Designing a nanobody against a Dabb family protein

The target is a Dabb family protein from Cytophagales, and the sequence used here may be a single domain of it.

Target sequence: MKSRRKFLNRLILALPLSYLPFVGTAQLKAKSRMIHQVFFWLNDDTSFEEFKAATKKLGSIGSVKEFKMGTPAPTEARDVVDSSYDLALNMVFDSLEDQNAYQVDPIHLKFIEQHADKWKEVKVYDFVLE

Starting nanobody (VHH, 118 residues): QVQLVETGGGLVQAGGSLRLSCATSGFTFGDYILGWYRQAPGKERELVASIIFGVLIKYADSVKGRFTISRDNAKNTISLEMNSLKPDDTAVYYCNIRSLARREDNNWGQGTQVTVSS

Here is the predicted structure of the unmutated complex.
Amino acid sequence: MKSRRKFLNRLILALPLSYLPFVGTAQLKAKSRMIHQVFFWLNDDTSFEEFKAATKKLGSIGSVKEFKMGTPAPTEARDVVDSSYDLALNMVFDSLEDQNAYQVDPIHLKFIEQHADKWKEVKVYDFVLE
Amino acid sequence: QVQLVETGGGLVQAGGSLRLSCATSGFTFGDYILGWYRQAPGKERELVASIIFGVLIKYADSVKGRFTISRDNAKNTISLEMNSLKPDDTAVYYCNIRSLARREDNNWGQGTQVTVSS
């Protein structure tokens, strides 16, 4: 008699979670990468070099997969090109969960605490890589 | 338009407690720094407590362990619970909401007087 107790002990009835093993780990992180782009307009009295140095530290946060900084490129003036910002960040995360971890990381919170009064505007674009 | 109205101030004996409340309207909590500031006569306005991203709570050293800042999204209120009050806590207390996105979006209430007698 194959008892229900044997069947239950195999954990094969282990619930919807058992579907995850047959998908493996590839389902989640590599295909769901996202870009977190940040554009700062600084106050007139904010030192650009000091602000850039402070912002660079955000790249050391463990959940940040890639971190790049830049300034407006010297391309031709066009109506669709907004070159009015002072500093841009481009950050790659493996998942939304990793971006959420970045948001609450002590380094990020300290950056906000120390430097949020140094910009007059910030704009963020978050998008998923296709 | 953001509007802030403080209530709950008054006269209290040293060692007593007060709860300040700030009714808020016209904003969404997520991208703001929420705070309580105070100004004693002849002194500059100083930070008492703040909430950043709903998760980072900061207190002035002089109030740590005695004051608690909180928010209630359903009631659109920001509160400051003040315990073990001291005469040095006497001040006008101000609710503040400022945008992380735009520095010019910085909003203050009218203030509520807290007076702690010995």
């Amino acid at each position: 008699m194959k008892s229900r107790r044997k069947f239950l002990n195999r954990l094969i009835l282990a619930l919807p979670l058992s579907y995850l093993p047959f998908v493996g780990t590839a389902q989640l992180k590599a295909k769901s990468r996202m870009i977190h782009q940040v554009f700062f307009w600084l106050n007139d009295d904010t030192s650009f070099e000091e602000f850039k140095a402070a912002t660079k530290k955000l790249g050391s946060i463990g959940s940040v997969k890639e971190f790049k900084m830049g300034t407006p490129a010297p391309t031709e003036a066009r109506d669709v090109v907004d070159s009015s910002y002072d500093l841009a960040l481009n950050m790659v995360f493996d998942s939304l969960e990793d971006q959420n971890a970045y948001q609450v990381d002590p380094i990020h919170l300290k950056f906000i605490e120390q430097h949020a009064d140094k910009w007059k505007e910030v704009k963020v674009y978050d998008f998923v890589l296709e | 338009q953001v509007q802030l109205v403080e209530t709950g101030g008054g006269l209290v004996q040293a060692g007593g407690s007060l709860r300040l409340s700030c009714a808020t309207s016209g904003f969404t909590f997520g991208d703001y720094i929420l705070g309580w500031y105070r100004q004693a006569p002849g002194k500059e306005r100083e930070l008492v407590a703040s909430i950043i991203f709903g998760v980072l709570i900061k207190y002035a050293d002089s109030v740590k362990g005695r004051f608690t800042i909180s928010r209630d999204n359903a009631k659109n209120t920001i509160s400051l619970e003040m315990n073990s009050l001291k005469p040095d806590d006497t001040a006008v207390y101000y609710c503040n909401i400022r945008s992380l996105a735009r520095r010019e979006d910085n909003n203050w209430g009218q203030g509520t007087q807290v007076t702690v007698s010995s």

Numbering runs sequentially along each chain, without an antibody scheme. The target's site has a helical part, including Q103, V104, L109, I112 and E113, followed by W119 in a loop and a strand carrying K120, E121 and V122. The target's N43 lies nearby. Initially, the binder's CDR2 loop rests on the helical part, while CDR3 reaches from the target's I112 to the strand.

All structures and binding effects here are computed estimates that only experiments could confirm. Each round alters the best design so far, called the template, and is compared with it.

1. The binder is changed by F53R, with no net effect on predicted binding. In CDR2, the phenylalanine lies against the target's H108, L109 and I112, whereas arginine gives up that packing for a hydrogen bond to the target's Q103. The exchange seems roughly even, and the starting design remains the template.

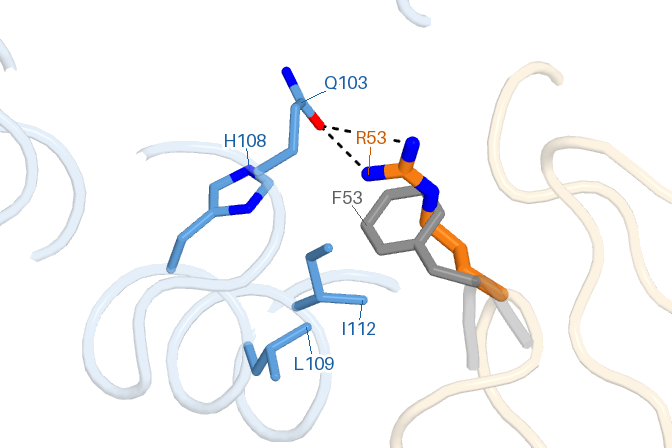
F53R beside target Q103, H108, L109 and I112, with the old side chain gray, the new one orange and target residues blue. These views use one predicted model apiece and draw its polar contacts as dashes; the description keeps to bonds found in a majority of the models.

2. Applied to the template, V55I is predicted to be binding-neutral. This CDR2 valine touches the target's L109, and isoleucine, one carbon larger, reaches V104 as well. The extra nonpolar contact brings no clear benefit, so valine stays.

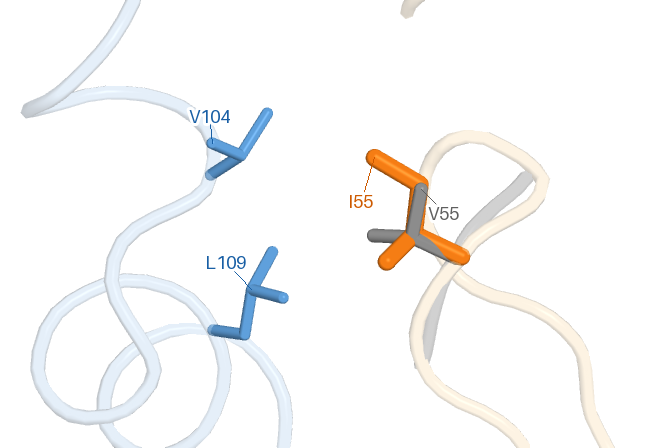
V55I with target V104 and L109, the old binder laid onto the new pose.

3. For F53R, I57T and L100I together, predicted binding is higher. The binder's R53 hydrogen-bonds to the target's Q103 and packs against Q103 and L109, while position 57 has no lasting contact before or after. In CDR3, I100 keeps the leucine's contact with target I112 and its backbone hydrogen bond to W119. The binder's I33 and I52 also settle onto I112, though K58 loses its salt bridge to target E113. Better coverage of I112 may help, but this round cannot credit any one change. All three enter the template.

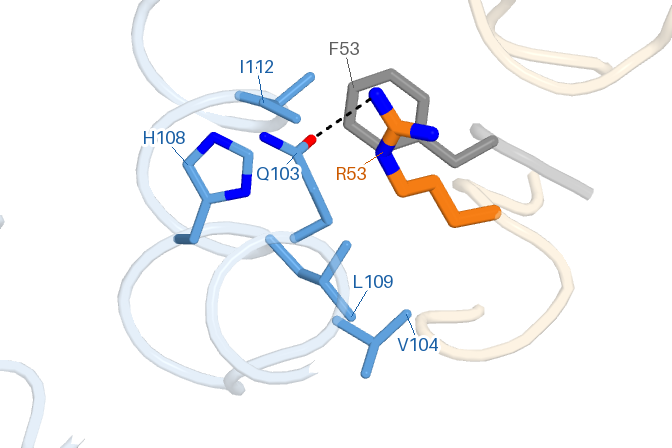
F53R among target Q103, V104, H108, L109 and I112.

4. Taken together, I52W, R53S and I100S appear to disfavor binding strongly, and the model cannot place the binder reliably. In the template, both isoleucines cover the target's I112, and R53 reaches its Q103 and L109. Tryptophan may crowd the interface while the small serines leave nonpolar surface uncovered, but without a trustworthy pose this is conjecture. The template stands.

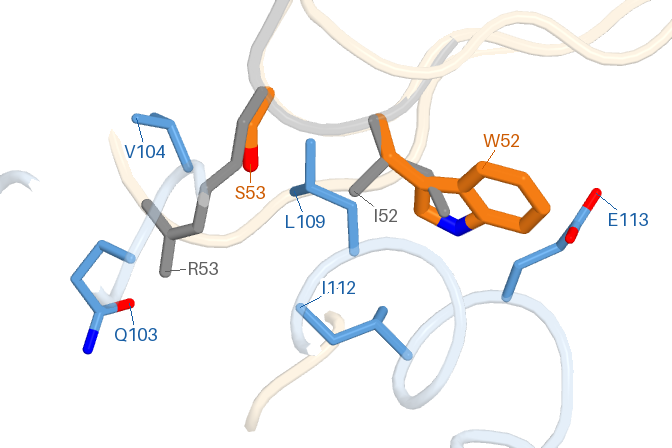
R53S and I52W with target Q103, L109, I112 and E113, the variant laid onto the earlier design's pose.

5. The binder receives L56K and A101M, and a large impairment of binding is predicted. K56 still lies against the target's L109 and E113 and adds a salt bridge to E113, as does the binder's K58. In CDR3, M101 keeps the backbone hydrogen bond to target V122 and now packs against it. The binder's R53 gains contact with target I112 as I33 loses it. These mostly added contacts do not explain the drop, and both changes are discarded.

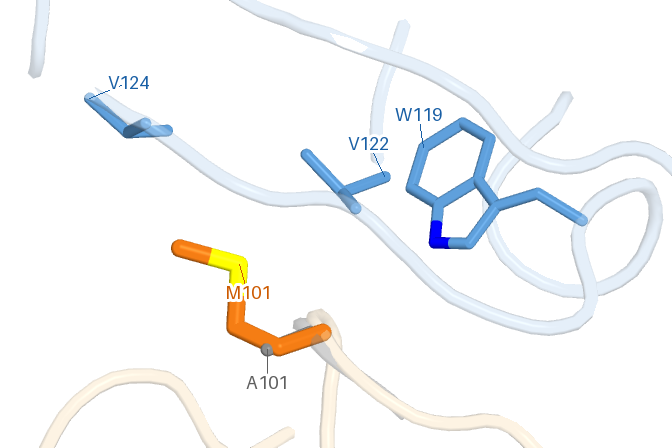
A101M beside target W119, V122 and V124.

6. Made on the template, R53V disfavors binding in the model. Valine touches the target's I112 but gives up the arginine's contacts with Q103 and L109, including the hydrogen bond. The binder's L56 also leaves target E113, although K58 regains its salt bridge. A short side chain probably cannot span this part of the site, so arginine stays.

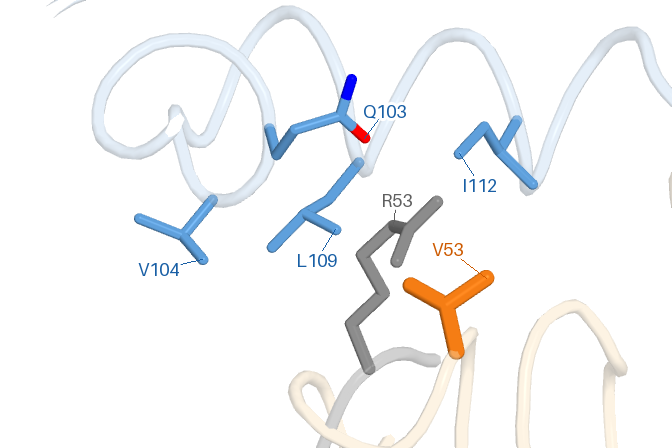
R53V with target Q103, V104, L109 and I112.

7. For K58I, I100S and R103K, computed binding is far lower, and no dependable pose emerges. The changes replace the binder side chains that meet the target's E113, I112, and N43 and K120, respectively. Both variants carrying I100S lack a reliable pose, which hints that position 100 needs nonpolar bulk, though neither isolates it. Nothing is carried forward.

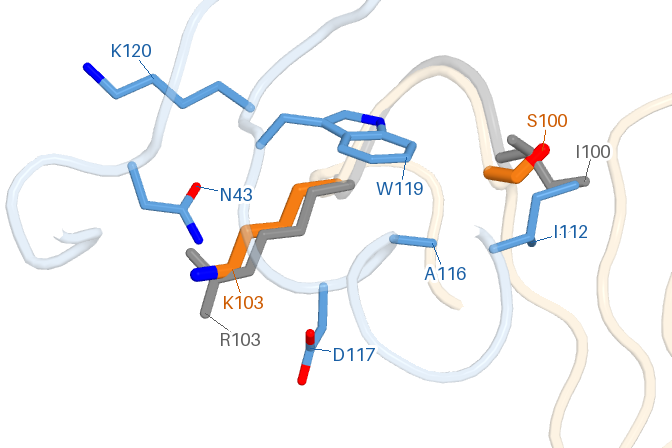
R103K and I100S near target N43, I112, W119 and K120.

8. On its own, R103N appears binding-neutral in the prediction. Asparagine at this CDR3 position loses the arginine's contact with target N43, but still packs on K120 and hydrogen-bonds to it, backbone to backbone. That bond needs no particular side chain, which may explain the tolerance. The template keeps arginine.

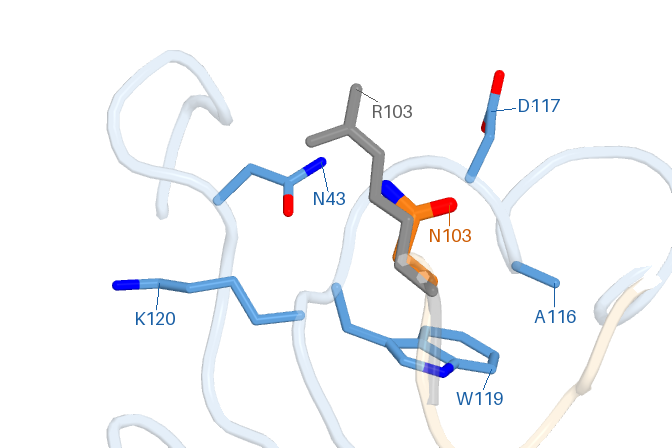
R103N near target N43, W119 and K120.

9. The binder is changed by V55I and R98K, and predicted binding is enhanced. I55 again adds the target's V104 to its contact with L109. Position 98, in CDR3, makes no persistent contact with either side chain, while the binder's K58 recovers its salt bridge to target E113. Since V55I alone was neutral in round 2, the gain may depend on R98K or on the newer template. Both changes are kept.

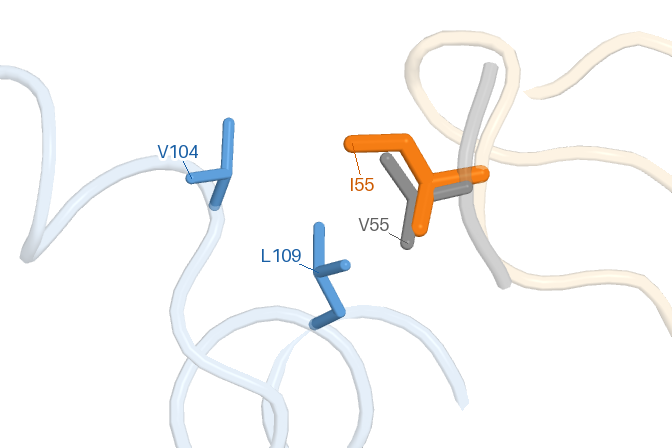
V55I against target V104 and L109.

10. Applied to this template, A101L is predicted to disfavor binding. Like methionine earlier, leucine preserves the backbone bond to the target's V122 and adds side-chain packing there. However, the salt bridge from binder K58 to target E113 disappears. Bulk beside the strand may shift how the binder sits, and alanine stays.

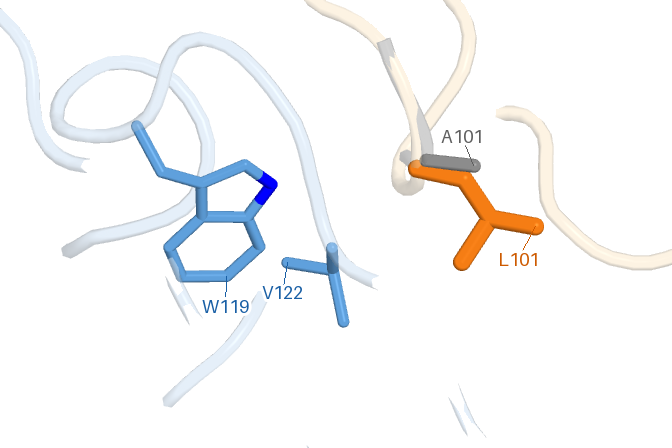
A101L beside target W119 and V122.

11. For I52M with L56Q, modelled binding is much lower. M52 keeps the target's I112 but loses E113. Q56 trades the leucine's packing on target K110 and E113 for a hydrogen bond to E113, while still touching L109. The binder's I33, R53 and K58 also lose packing on the helix. One polar bond seems poor compensation for a looser fit, although neither change can be blamed alone. Both are dropped.

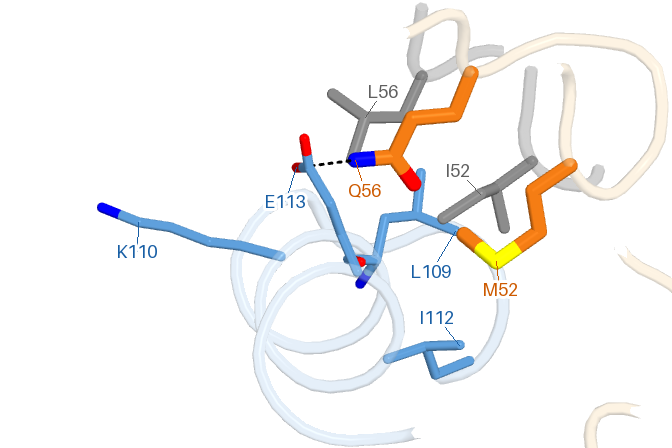
L56Q and I52M with target L109, K110, I112 and E113.

12. Taken alone, the reversion R53F appears to disfavor predicted binding. Both side chains pack on the target's L109, so the contacts offer little explanation. The two were about equal in round 1, suggesting that the preference for arginine depends on the surrounding changes. R53 stays.

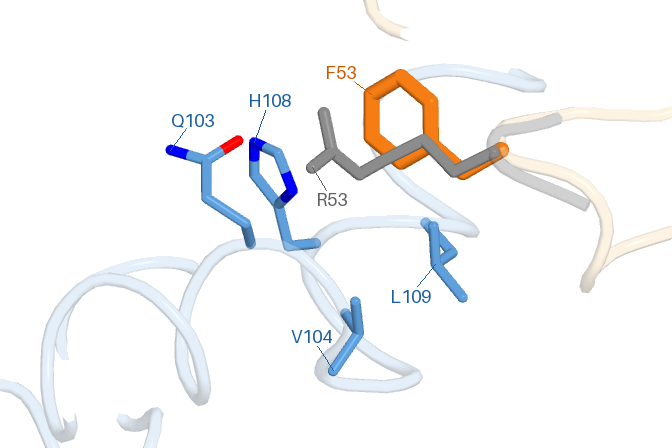
R53F near target Q103, V104, H108 and L109.

13. The binder takes the reversion I100L, and the computed result is impaired binding. Either isomer packs on the target's I112 and makes the backbone bond to W119. With leucine, the binder's R53 gains contact with target Q103, but K58 loses both its packing and its salt bridge at E113. Isoleucine, which branches closer to the backbone, may seat the binder better, and it is retained.

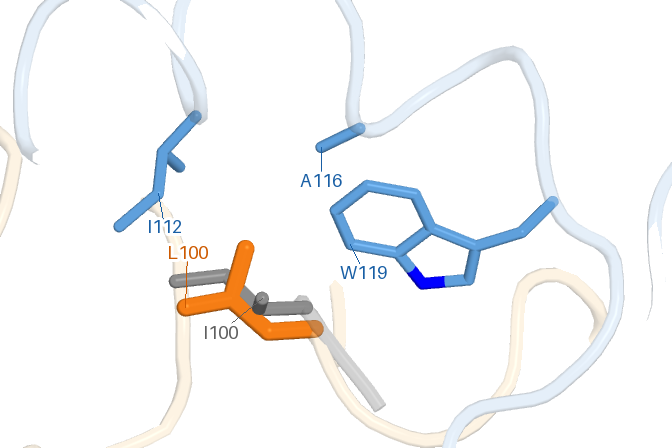
I100L with target I112, A116 and W119.

14. Introduced into the template, R102E is expected to disfavor binding. This CDR3 arginine lies along the target's E121, whereas glutamate only grazes K120 and E121, and the binder's K58 loses its salt bridge. Placing a negative charge beside E121 plausibly causes repulsion. The template keeps R102.

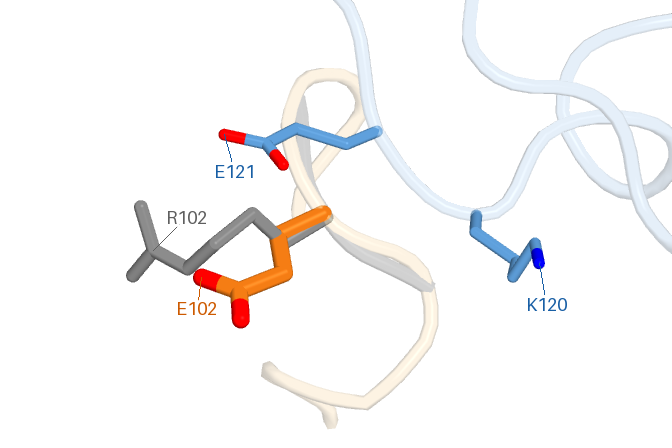
R102E beside target K120 and E121.

15. For G30D, predicted binding is higher. This CDR1 position has no sustained target contact as either glycine or aspartate, but the binder's R53 now packs on the target's Q103 and V104. The effect is presumably indirect, perhaps because replacing a flexible glycine steadies the loops. D30 joins the template.

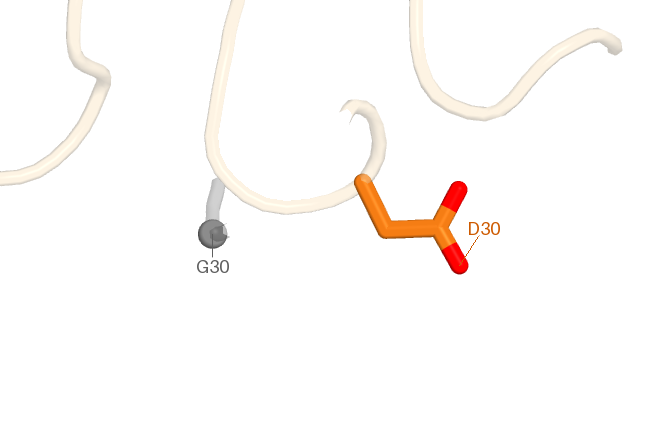
G30D, with the old binder laid onto the new pose and no target residue close enough to draw.

16. By itself, K58L appears strongly unfavorable for modelled binding. Leucine still touches the target's E113 but cannot form the lysine's salt bridge. The binder's L56 also loses E113, and R53 exchanges its packing on target Q103 and V104 for a hydrogen bond to Q103. An acidic neighbor likely suits a positive charge better than a plain hydrocarbon, so lysine stays.

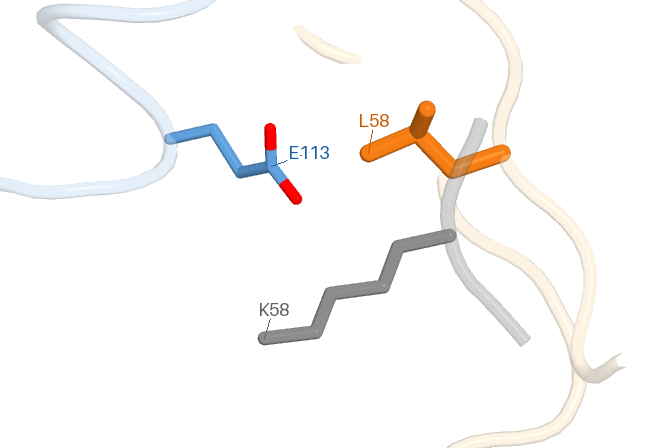
K58L beside target E113.

17. The binder is changed by I52M, I100F and R103S, and predicted binding is greatly impaired. M52 adds the target's L109 to its contacts, and F100 retains I112 and the bond to W119. S103 keeps the backbone bond to target K120 but loses packing there and all contact with N43. The binder's R53 gains hydrogen bonds to target Q103, yet I33, R53 and K58 each lose a packing partner on the target. The helix may be less snugly covered, but the causes cannot be separated, and the template stands.

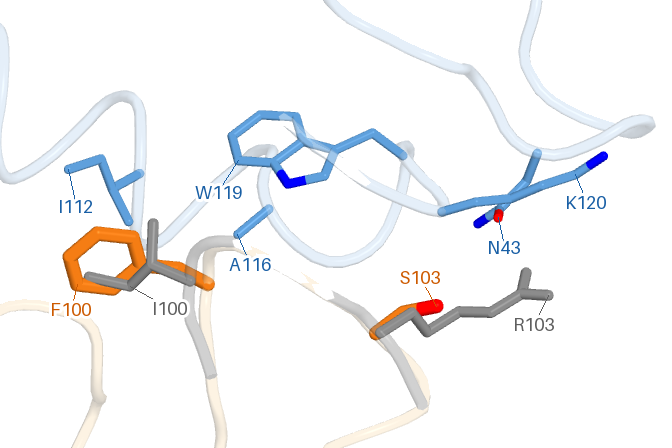
R103S and I100F with target N43, I112, W119 and K120.

The best design is the template from round 15, carrying G30D, F53R, V55I, I57T, R98K and L100I. It is predicted to bind far better than the start, with a confidently modelled interface.

Final sequence: QVQLVETGGGLVQAGGSLRLSCATSGFTFDDYILGWYRQAPGKERELVASIIRGILTKYADSVKGRFTISRDNAKNTISLEMNSLKPDDTAVYYCNIKSIARREDNNWGQGTQVTVSS

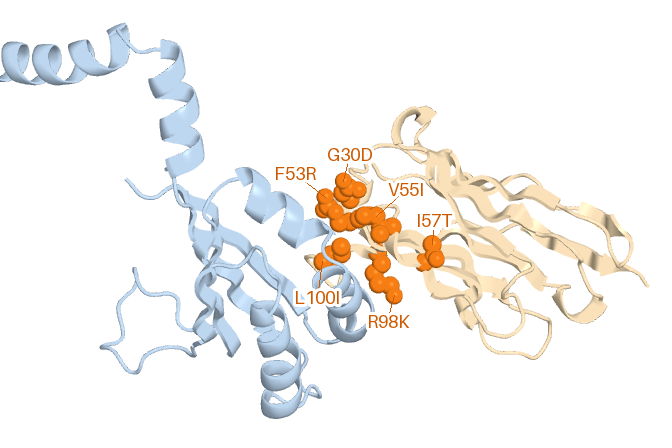
The final complex, with the target pale blue, the binder pale orange and side chains that differ from the start as orange spheres.

The predictions favor close nonpolar coverage of the target's helical patch: binder I33, I52 and I100 on I112, and I55 and L56 on L109, with isoleucine preferred to leucine at 100. At the patch's edges they favor long, positive side chains, with binder R53 reaching toward target Q103 and V104, and K58 paired with E113. That salt bridge alone does not guarantee a better design.

Along the target's W119, K120 and V122, the predictions favor backbone hydrogen bonds from binder positions 100, 103 and 101, respectively. Alanine suits 101, arginine suits 102 beside target E121, and 103 accepts arginine or asparagine. Away from the interface, aspartate is favored at binder position 30.

They disfavor bulk at binder position 101, a negative charge at 102, valine or phenylalanine at 53 in the improved designs, and removing the charge at 58. Larger residues at 52, polar ones at 56, and serine or phenylalanine at 100 also warrant caution, although these appear only alongside other changes.